A Minibinder Against a Plasmid pRiA4b ORF-3 Family Protein

The starting design is a helical minibinder of 67 residues, set against a plasmid pRiA4b ORF-3 family protein from Levilactobacillus. All structures and outcomes here are computed predictions, and none has been confirmed by experiment.

Target sequence: MSEKPIAMEITIKLKDVRPATWRTLLVPIDIRYDQLHVLLQLAFGWENEHLYGFWSKGNREQMYVQSVDEWGDSGDMPASQGHLYTDVAVGPVIYEYDFGDSWEHVITLKHLLTATQLAGRQLPSCVRGSGANRLEDARGKGVDGQGDRYNREAVNLLLAHWKTAEKAMNAEKWYF

Starting design: MSKEKKEVFKQAKESFSRLEEVGQTDIANLFYKMIDVDPELLTIEELKSILKDFRKFLDDWDKEMNQ

Folding the sequences together gives this model.
């Protein structure tokens, strides 16, 4: 009997950024979009100071956002009600952070992993990456500001404590 | 806040200064946001776990720089 997958290997690449800036993560197969937001903030060093959304490439009108009441668009869904796997299994998923600067991250599925294939590795975790973090608001100012250089151990330190980070990020509120 | 929690918090602040010195500013900023906003947000176990992992990261960094 084959084991069921419990994790996904996904690559997340910042669009229109040079040098190429990306992270390959192992994430739970049942990860929700609100949880994935936390992981991506940690993996790219974002500061959770802007609105975000997820959509399947080619279907931006059905976006998963933090709160549907905040944005008012008819196709919007709460991020807590969406799961990455159902969308990423059929095509790329876009994560947009900061609708003003429009940091688009293209998410692609590389592999599904069973518990045996995961082999006790940290979940979630970062397995590969390249390119420095980018600074908040840099595009609105017309500059290419860079934060910390990519360091896998540093990303994995943050990801090991992602539930604590989630708690802290949920204590901050964005509303209009 | 308990005396034990205050001591762990103080040790965490020392680790943060070291993170900035080794160029891990984003990690330091994210952790400051977690604990500086509300010191009762984290349990003592959460703080100890984070501190343990920060110290291991810094110890590993020191080994890499001395080889």
């Amino acid at each position: 009997m084959s084991e069921k997958p419990i994790a996904m290997e996904i690559t997340i690449k910042l669009k229109d950024v040079r040098p190429a800036t990306w992270r390959t993560l192992l994430v739970p197969i049942d990860i929700r979009y609100d949880q994935l937001h936390v992981l991506l903030q940690l993996a790219f060093g974002w500061e959770n100071e802007h609105l975000y959304g997820f959509w399947s490439k080619g279907n931006r009108e059905q976006m998963y956002v933090q709160s549907v009441d905040e944005w008012g668009d008819s196709g919007d869904m709460p991020a807590s009600q969406g799961h990455l796997y159902t969308d990423v299994a059929v095509g790329p998923v876009i994560y947009e952070y900061d609708f003003g600067d429009s940091w688009e991250h293209v998410i692609t599925l590389k592999h599904l992993l069973t518990a045996t294939q995961l082999a006790g590795r940290q979940l979630p975790s970062c397995v590969r990456g390249s390119g420095a973090n980018r600074l908040e608001d840099a595009r609105g100012k017309g500059v290419d500001g860079q934060g910390d250089r990519y360091n896998r151990e540093a990303v994995n330190l943050l990801l090991a404590h992602w539930k604590t980070a989630e708690k802290a990020m949920n204590a901050e509120k964005w509303y209009f | 806040m308990s005396k034990e929690k205050k001591e762990v918090f103080k040790q965490a602040k020392e680790s943060f200064s070291r993170l900035e010195e080794v160029g891990q500013t984003d990690i330091a900023n994210l952790f400051y946001k977690m604990i500086d906003v509300d010191p009762e947000l984290l349990t003592i176990e959460e703080l100890k776990s984070i501190l343990k992992d920060f110290r291991k990261f810094l110890d590993d960094w020191d080994k890499e720089m001395n080889q």

The binder presents its second and third helices and the loop between them. Its Ile27, Leu30, Met34, Ile50, Phe54 and Phe57 lie along a helical target surface that includes Ala154, Leu157, Leu158, His161 and Ala168. Binder Thr25 and Asp26 hydrogen bond to a target loop at Asp148, while binder Lys33 and Glu46 form salt bridges. Each step alters the incumbent, meaning the best design so far.

Step 1. Glutamate is put in place of binder Phe57, whose ring rests on target Glu153, Ala154 and Leu157. The predicted effect is strongly negative, and the starting design remains the incumbent. Glutamate keeps only the Leu157 contact, and binder Asp53 stops packing against target His161. The likely cost is lost nonpolar cover, perhaps compounded by a negative charge near Glu153.

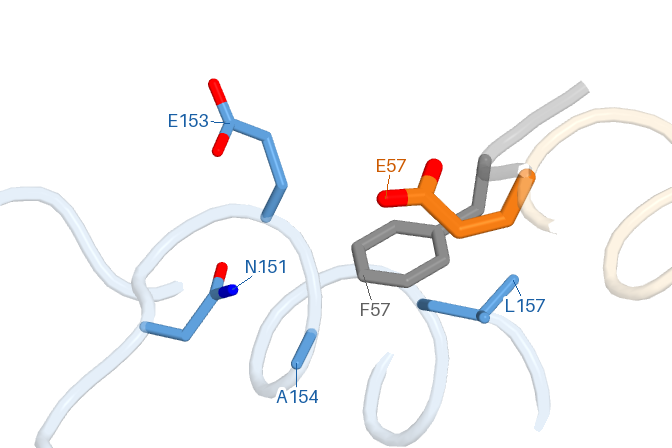
Glutamate (orange) in place of binder Phe57 (gray), with target Glu153, Ala154 and Leu157 (blue). These views use one predicted model apiece and draw its polar contacts as dashes; the text counts only contacts that most of the models share.

Step 2. The binder receives valine in place of Asp26 and serine in place of Lys33. The aspartate hydrogen bonds to target Asn133 and Asp148; the lysine pairs with target Glu49 and Glu172 and bonds to the Glu47 backbone. This variant is far less likely to bind, by the model, and is dropped. Valine lies against target Gly45 and Asp148, keeping its backbone hydrogen bond, while serine only grazes target Lys173 and Phe176. Lost polar contacts are a plausible cause, though the two substitutions cannot be separated.

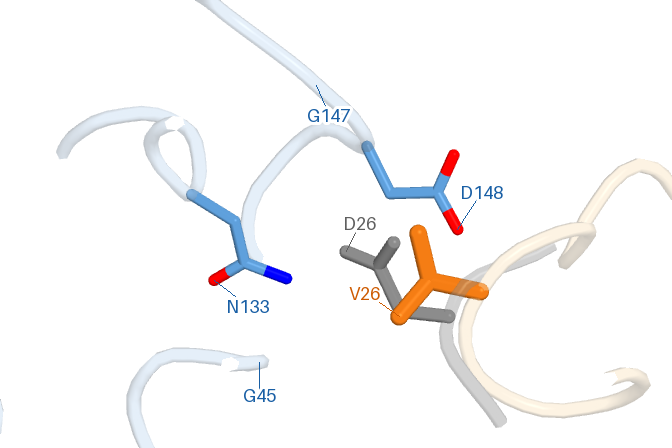
Valine in place of binder Asp26, with target Gly45, Asn133 and Asp148.

Step 3. Lysine goes in place of binder Asp26, which bonds to target Asn133 and sits near the like charge of target Asp148. The substitution is predicted to be tolerated, without gain, so aspartate stays. Lysine loses the Asn133 bond but keeps the backbone bond to Asp148, meets target Gly45 and Leu135, and forms a salt bridge with target Glu47. Binder Val37 also reaches target Ala171. The new contacts may simply offset the old.

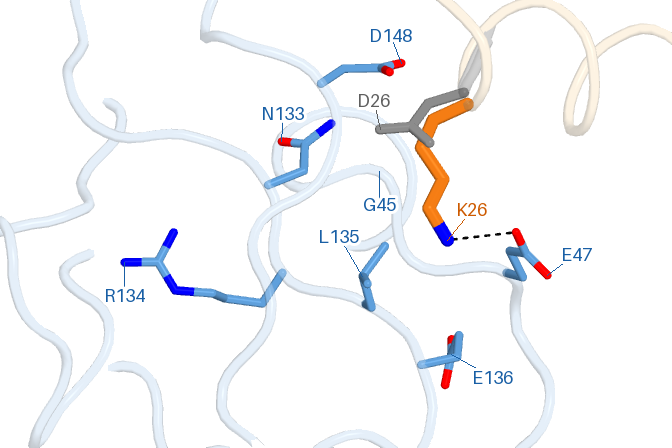
Lysine in place of binder Asp26, with target Glu47, Asn133, Leu135 and Asp148.

Step 4. Serine is tried in place of binder Glu46, the salt bridge partner of target Lys167. Predicted binding is essentially unchanged, and the incumbent stands. Serine finds no lasting partner, and binder Asp53 loses its packing on target His161. Apparently neither interaction contributes much.

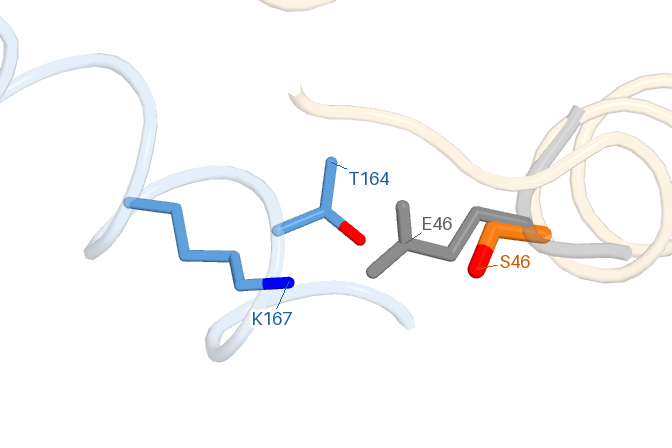
Serine in place of binder Glu46, with target Thr164 and Lys167.

Step 5. The binder's third helix takes threonine in place of Ser49 and serine in place of Ile50. Ser49 only brushes target His161, whereas Ile50 sits against both His161 and Thr164. The pair is predicted to be severely damaging and is not kept. Threonine now packs against His161 and serine hydrogen bonds to it, while binder Asp26 gains contact with target Gly45. These additions probably cannot replace the nonpolar bulk of isoleucine, although neither substitution is tested alone.

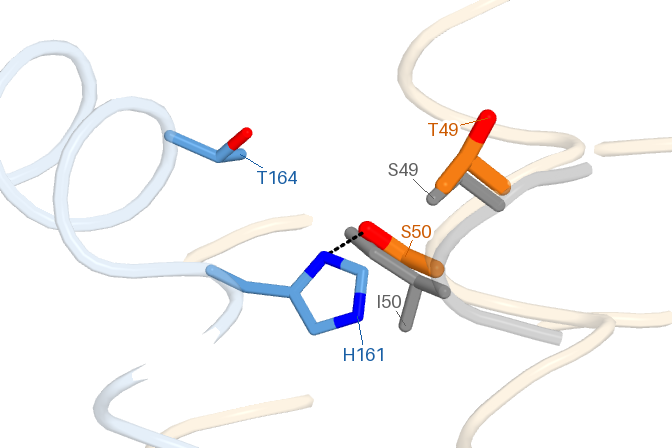
Threonine in place of binder Ser49 and serine in place of Ile50, with target His161 and Thr164.

Step 6. Asparagine in place of binder Glu46 removes the charge that pairs with target Lys167. The predicted effect is neutral, and glutamate is retained. Asparagine makes no stable contact; elsewhere, binder Lys33 bonds to the backbone of target Trp174, and binder Asp53 loses its packing on target His161. As in step 4, the salt bridge appears dispensable.

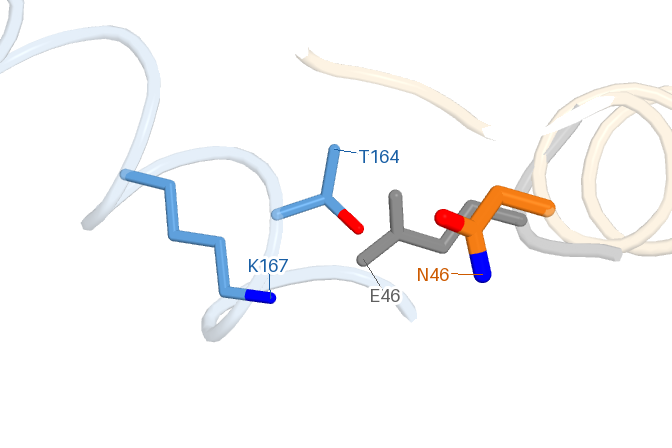
Asparagine in place of binder Glu46, with target Thr164 and Lys167.

Step 7. Lysine is introduced in place of the binder's Leu42, a loop residue leaning on target Thr164. The variant is predicted to bind more weakly and is set aside. Lysine still touches Thr164, and binder Glu46 gains a hydrogen bond to that residue, so the contacts do not explain the decline.

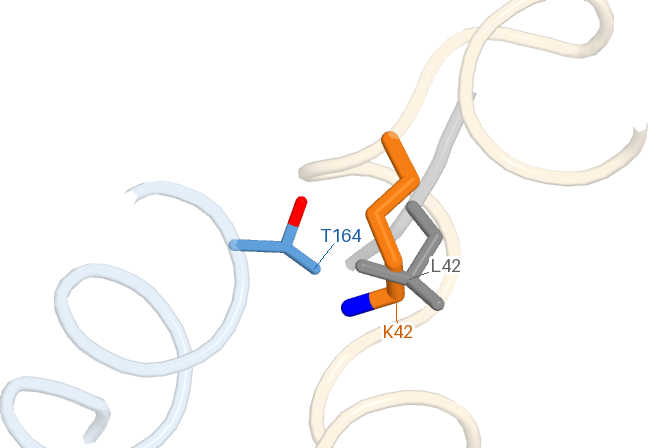
Lysine in place of binder Leu42, with target Thr164.

Step 8. Valine in place of binder Leu42 shortens the side chain resting on target Thr164. By the model, binding is about as likely as before, and leucine stays. Valine preserves the contact, though binder Asp53 no longer packs against target His161. Together with step 7, this suggests that nonpolar character matters more here than exact size.

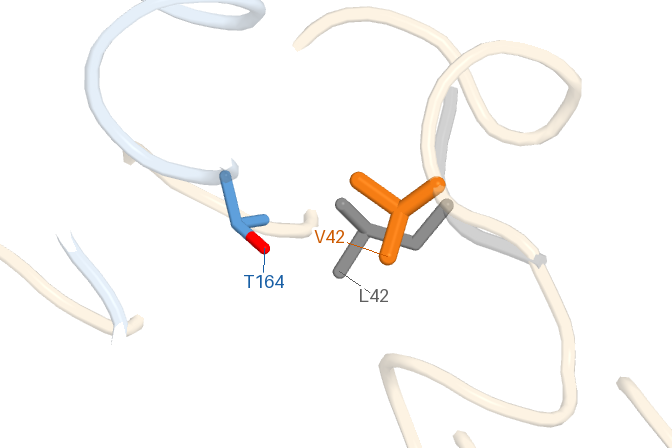
Valine in place of binder Leu42, with target Thr164.

Step 9. Tyrosine goes in place of binder Ile50, which contacts target His161 and Thr164. The predicted effect is negative, leaving the incumbent as it is. Tyrosine keeps His161 but loses Thr164, while binder Asn29 gains a hydrogen bond to target Glu47. The long aromatic side chain may fit this space less well than a compact aliphatic one.

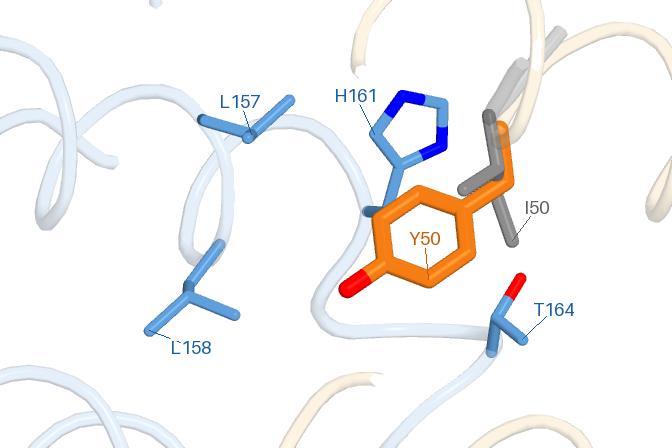
Tyrosine in place of binder Ile50, with target Leu157, Leu158, His161 and Thr164.

Step 10. Asparagine is set in place of binder Thr25, whose backbone hydrogen bonds to target Asp148. The substitution is predicted to be tolerated but brings no advantage, and is not adopted. The bond persists, presumably because a main-chain interaction depends little on which of these side chains is present.

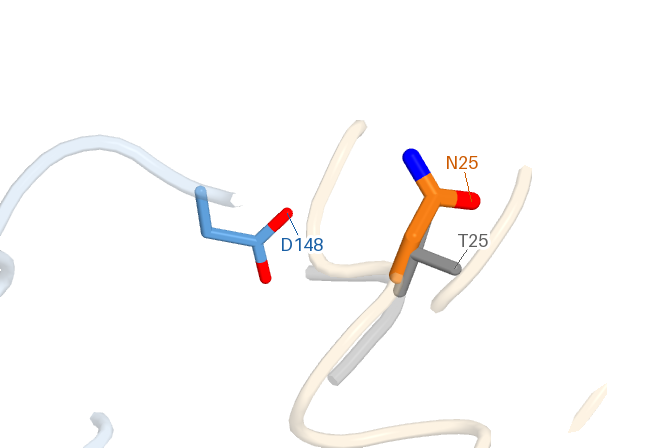
Asparagine in place of binder Thr25, with target Asp148.

Step 11. The binder's second helix takes threonine in place of Ile27 and isoleucine in place of Met34. Ile27 lies on target Ala154 and Leu158, and Met34 on target Ala165 and Ala168. The variant is predicted to bind much more tightly and becomes the incumbent. Thr27 gives up Ala154, keeps Leu158 and adds a backbone hydrogen bond to target Asp148. Ile34 holds both alanines and also reaches target Thr164. Binder Gln24 settles against Asp148, while binder Asp53 loses its packing on target His161. Closer seating on the target loop and a better fit over the alanines could each contribute, but their shares are unknown.

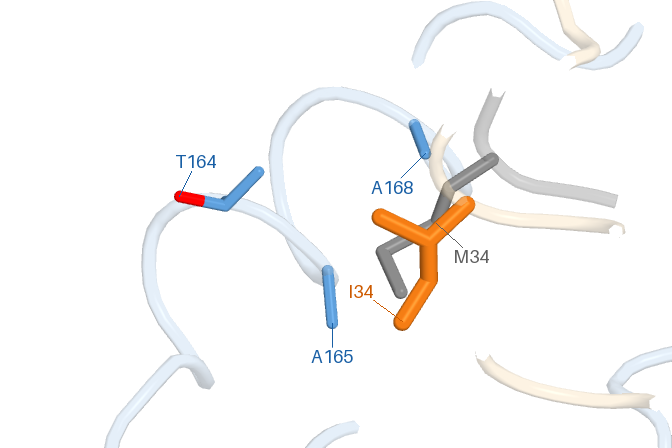
Isoleucine in place of binder Met34, with target Thr164, Ala165 and Ala168.

Step 12. Phenylalanine is put in place of binder Gln24, a loop residue that now touches target Asp148 and Ala154 and bonds to the Arg149 backbone. This substitution is predicted to be advantageous and is carried forward. The ring lies against target Asn151 and Ala154. Covering this patch with a broad nonpolar face seems to be worth more than the lost hydrogen bond.

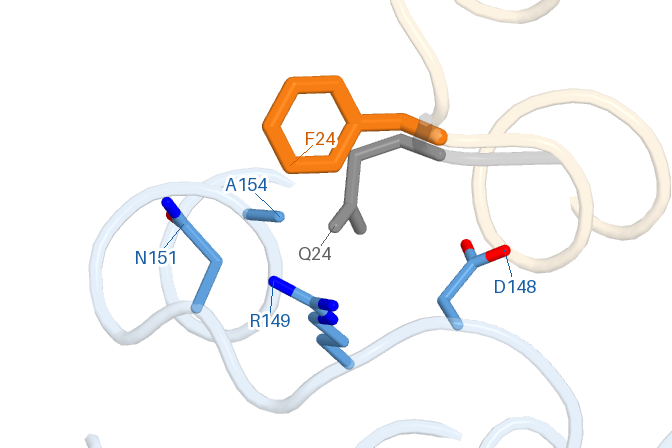
Phenylalanine in place of binder Gln24, with target Asp148, Arg149, Asn151 and Ala154.

Step 13. Proline is tried in place of binder Asp53, which hydrogen bonds to target His161 from the third helix. The model makes binding far less likely, so aspartate remains. Proline only skims target Leu157 and His161. Besides losing the bond, it lacks the amide hydrogen that a helix needs, and may disturb the segment carrying binder Ile50 and Phe57.

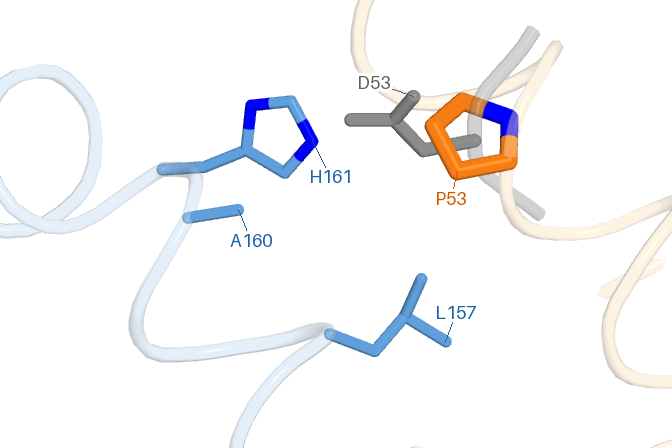
Proline in place of binder Asp53, with target Leu157, Ala160 and His161.

Step 14. The binder receives aspartate in place of both Glu40, a loop residue with no steady partner, and Ser49, which grazes target His161. Predicted binding hardly moves, and neither substitution is kept. Asp40 remains free and Asp49 makes only glancing contact, consistent with positions at the margin of the interface.

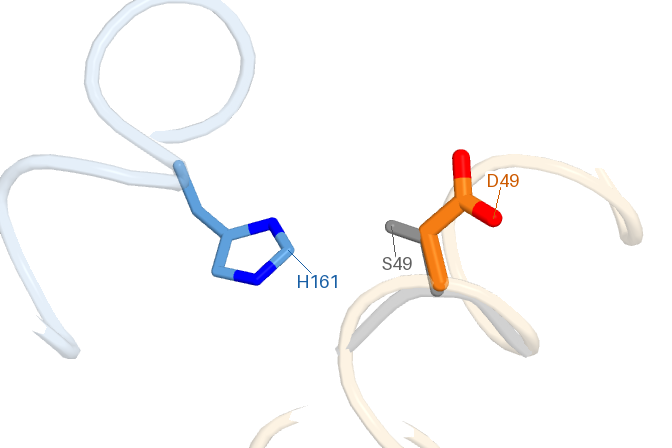
Aspartate in place of binder Ser49, with target His161.

Step 15. Glutamate in place of binder Phe24 is combined with methionine in place of Phe57. The first ring covers target Asn151 and Ala154, the second target Glu153, Ala154 and Leu157. The predicted effect is large and negative, and both rings stay. Glu24 touches and hydrogen bonds to Asn151 but lies near the like charge of target Asp148. Met57 reaches only Glu153, and binder Ile34 loses target Ala168. Repulsion and reduced nonpolar packing may both be responsible.

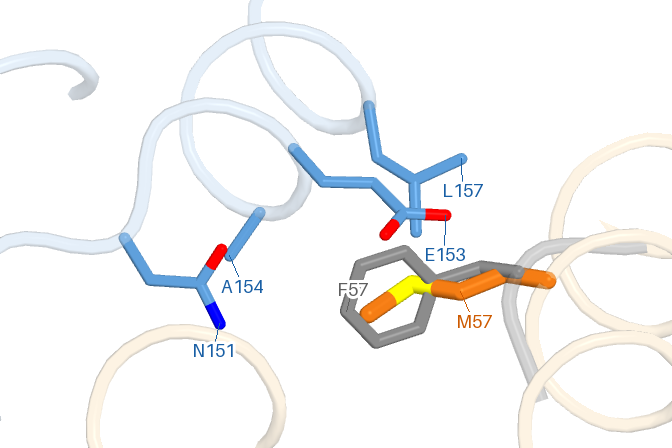
Methionine in place of binder Phe57, with target Glu153, Ala154 and Leu157.

Step 16. Valine goes in place of binder Phe54, which rests on target Leu157. The variant is more likely to bind, by the model, and takes over as incumbent. Valine touches the same leucine, so the contacts alone do not account for the gain. Possibly the smaller side chain lets the helices settle more comfortably.

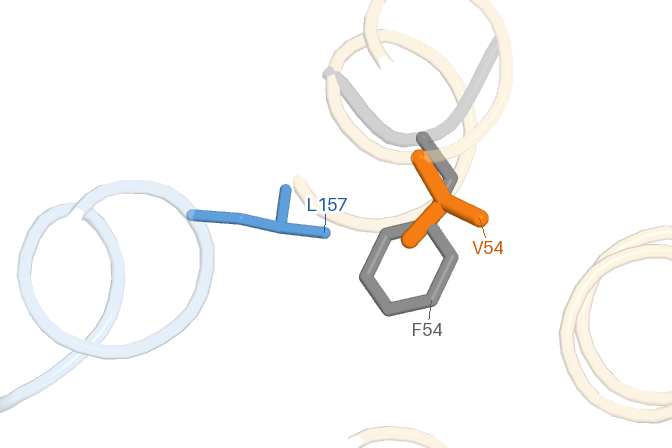
Valine in place of binder Phe54, with target Leu157.

Step 17. The binder takes threonine in place of Phe31 and histidine in place of Ile50. In the incumbent, Phe31 spans target Leu157, Leu158 and His161, and Ile50 meets His161. The variant is predicted to bind more weakly and is discarded. Histidine maintains the His161 contact, but threonine scarcely reaches Leu158. Loss of the ring's packing is a reasonable explanation, though the more polar residue at position 50 may also count.

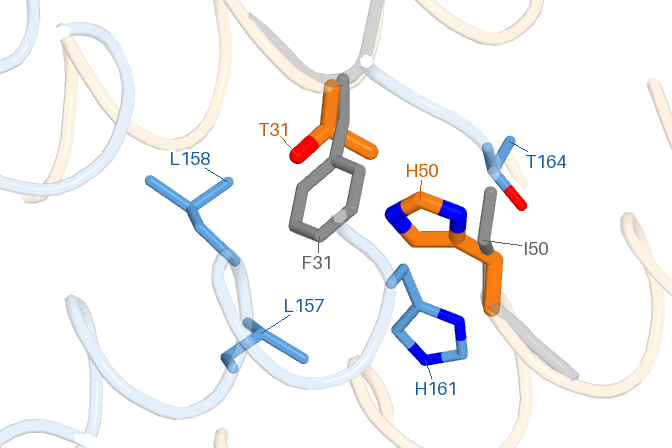
Threonine in place of binder Phe31 and histidine in place of Ile50, with target Leu157, Leu158 and His161.

Step 18. Serine is put in place of binder Asp53, which both touches and hydrogen bonds to target His161. The predicted effect is negligible, and the incumbent holds. Serine reproduces both interactions, suggesting that the charge is unnecessary and that proline's cost in step 13 comes from the lost bond or a strained helix.

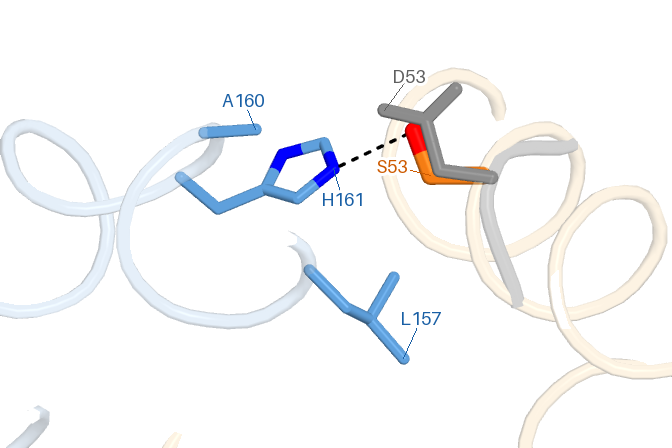
Serine in place of binder Asp53, with target Leu157, Ala160 and His161.

The best design overall is the incumbent from step 16, which is predicted to bind far more tightly than the start. It carries phenylalanine in place of Gln24, threonine in place of Ile27, isoleucine in place of Met34 and valine in place of Phe54.

Final design: MSKEKKEVFKQAKESFSRLEEVGFTDTANLFYKIIDVDPELLTIEELKSILKDVRKFLDDWDKEMNQ

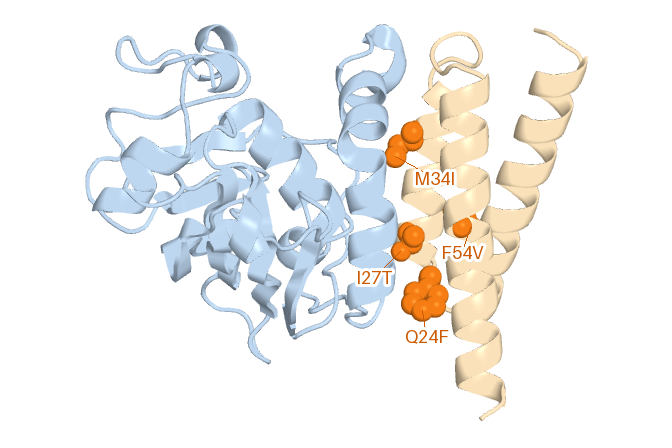
The final complex, with the target pale blue, the binder pale orange and the side chains that differ from the start as orange spheres.

The predictions favor a binder that covers the target's helical surface, from Ala154 to Ala168, with nonpolar side chains of suitable shape. On the binder, that means phenylalanine at 24 and 57 and probably at 31, isoleucine at 50, valine over phenylalanine at 54, and leucine or valine at 42. Thr27 and Ile34 are favored as a pair. The preferred design also holds target Asp148 through the backbone of binder residues 25 to 27, and offers target His161 a small hydrogen-bonding side chain, aspartate or serine, at 53.

Binder positions 25, 40 and 46 accept the polar alternatives tried, as 26 accepts lysine and 49 aspartate. The predictions argue against glutamate at 57, lysine at 42, tyrosine at 50 and proline at 53. They also disfavor, on the evidence of paired substitutions only, an acid at 24, polar residues at 31 or 50, and giving up the polar contacts of 26 and 33 together. Across these variants, an added hydrogen bond seldom makes up for lost nonpolar packing on the target helix.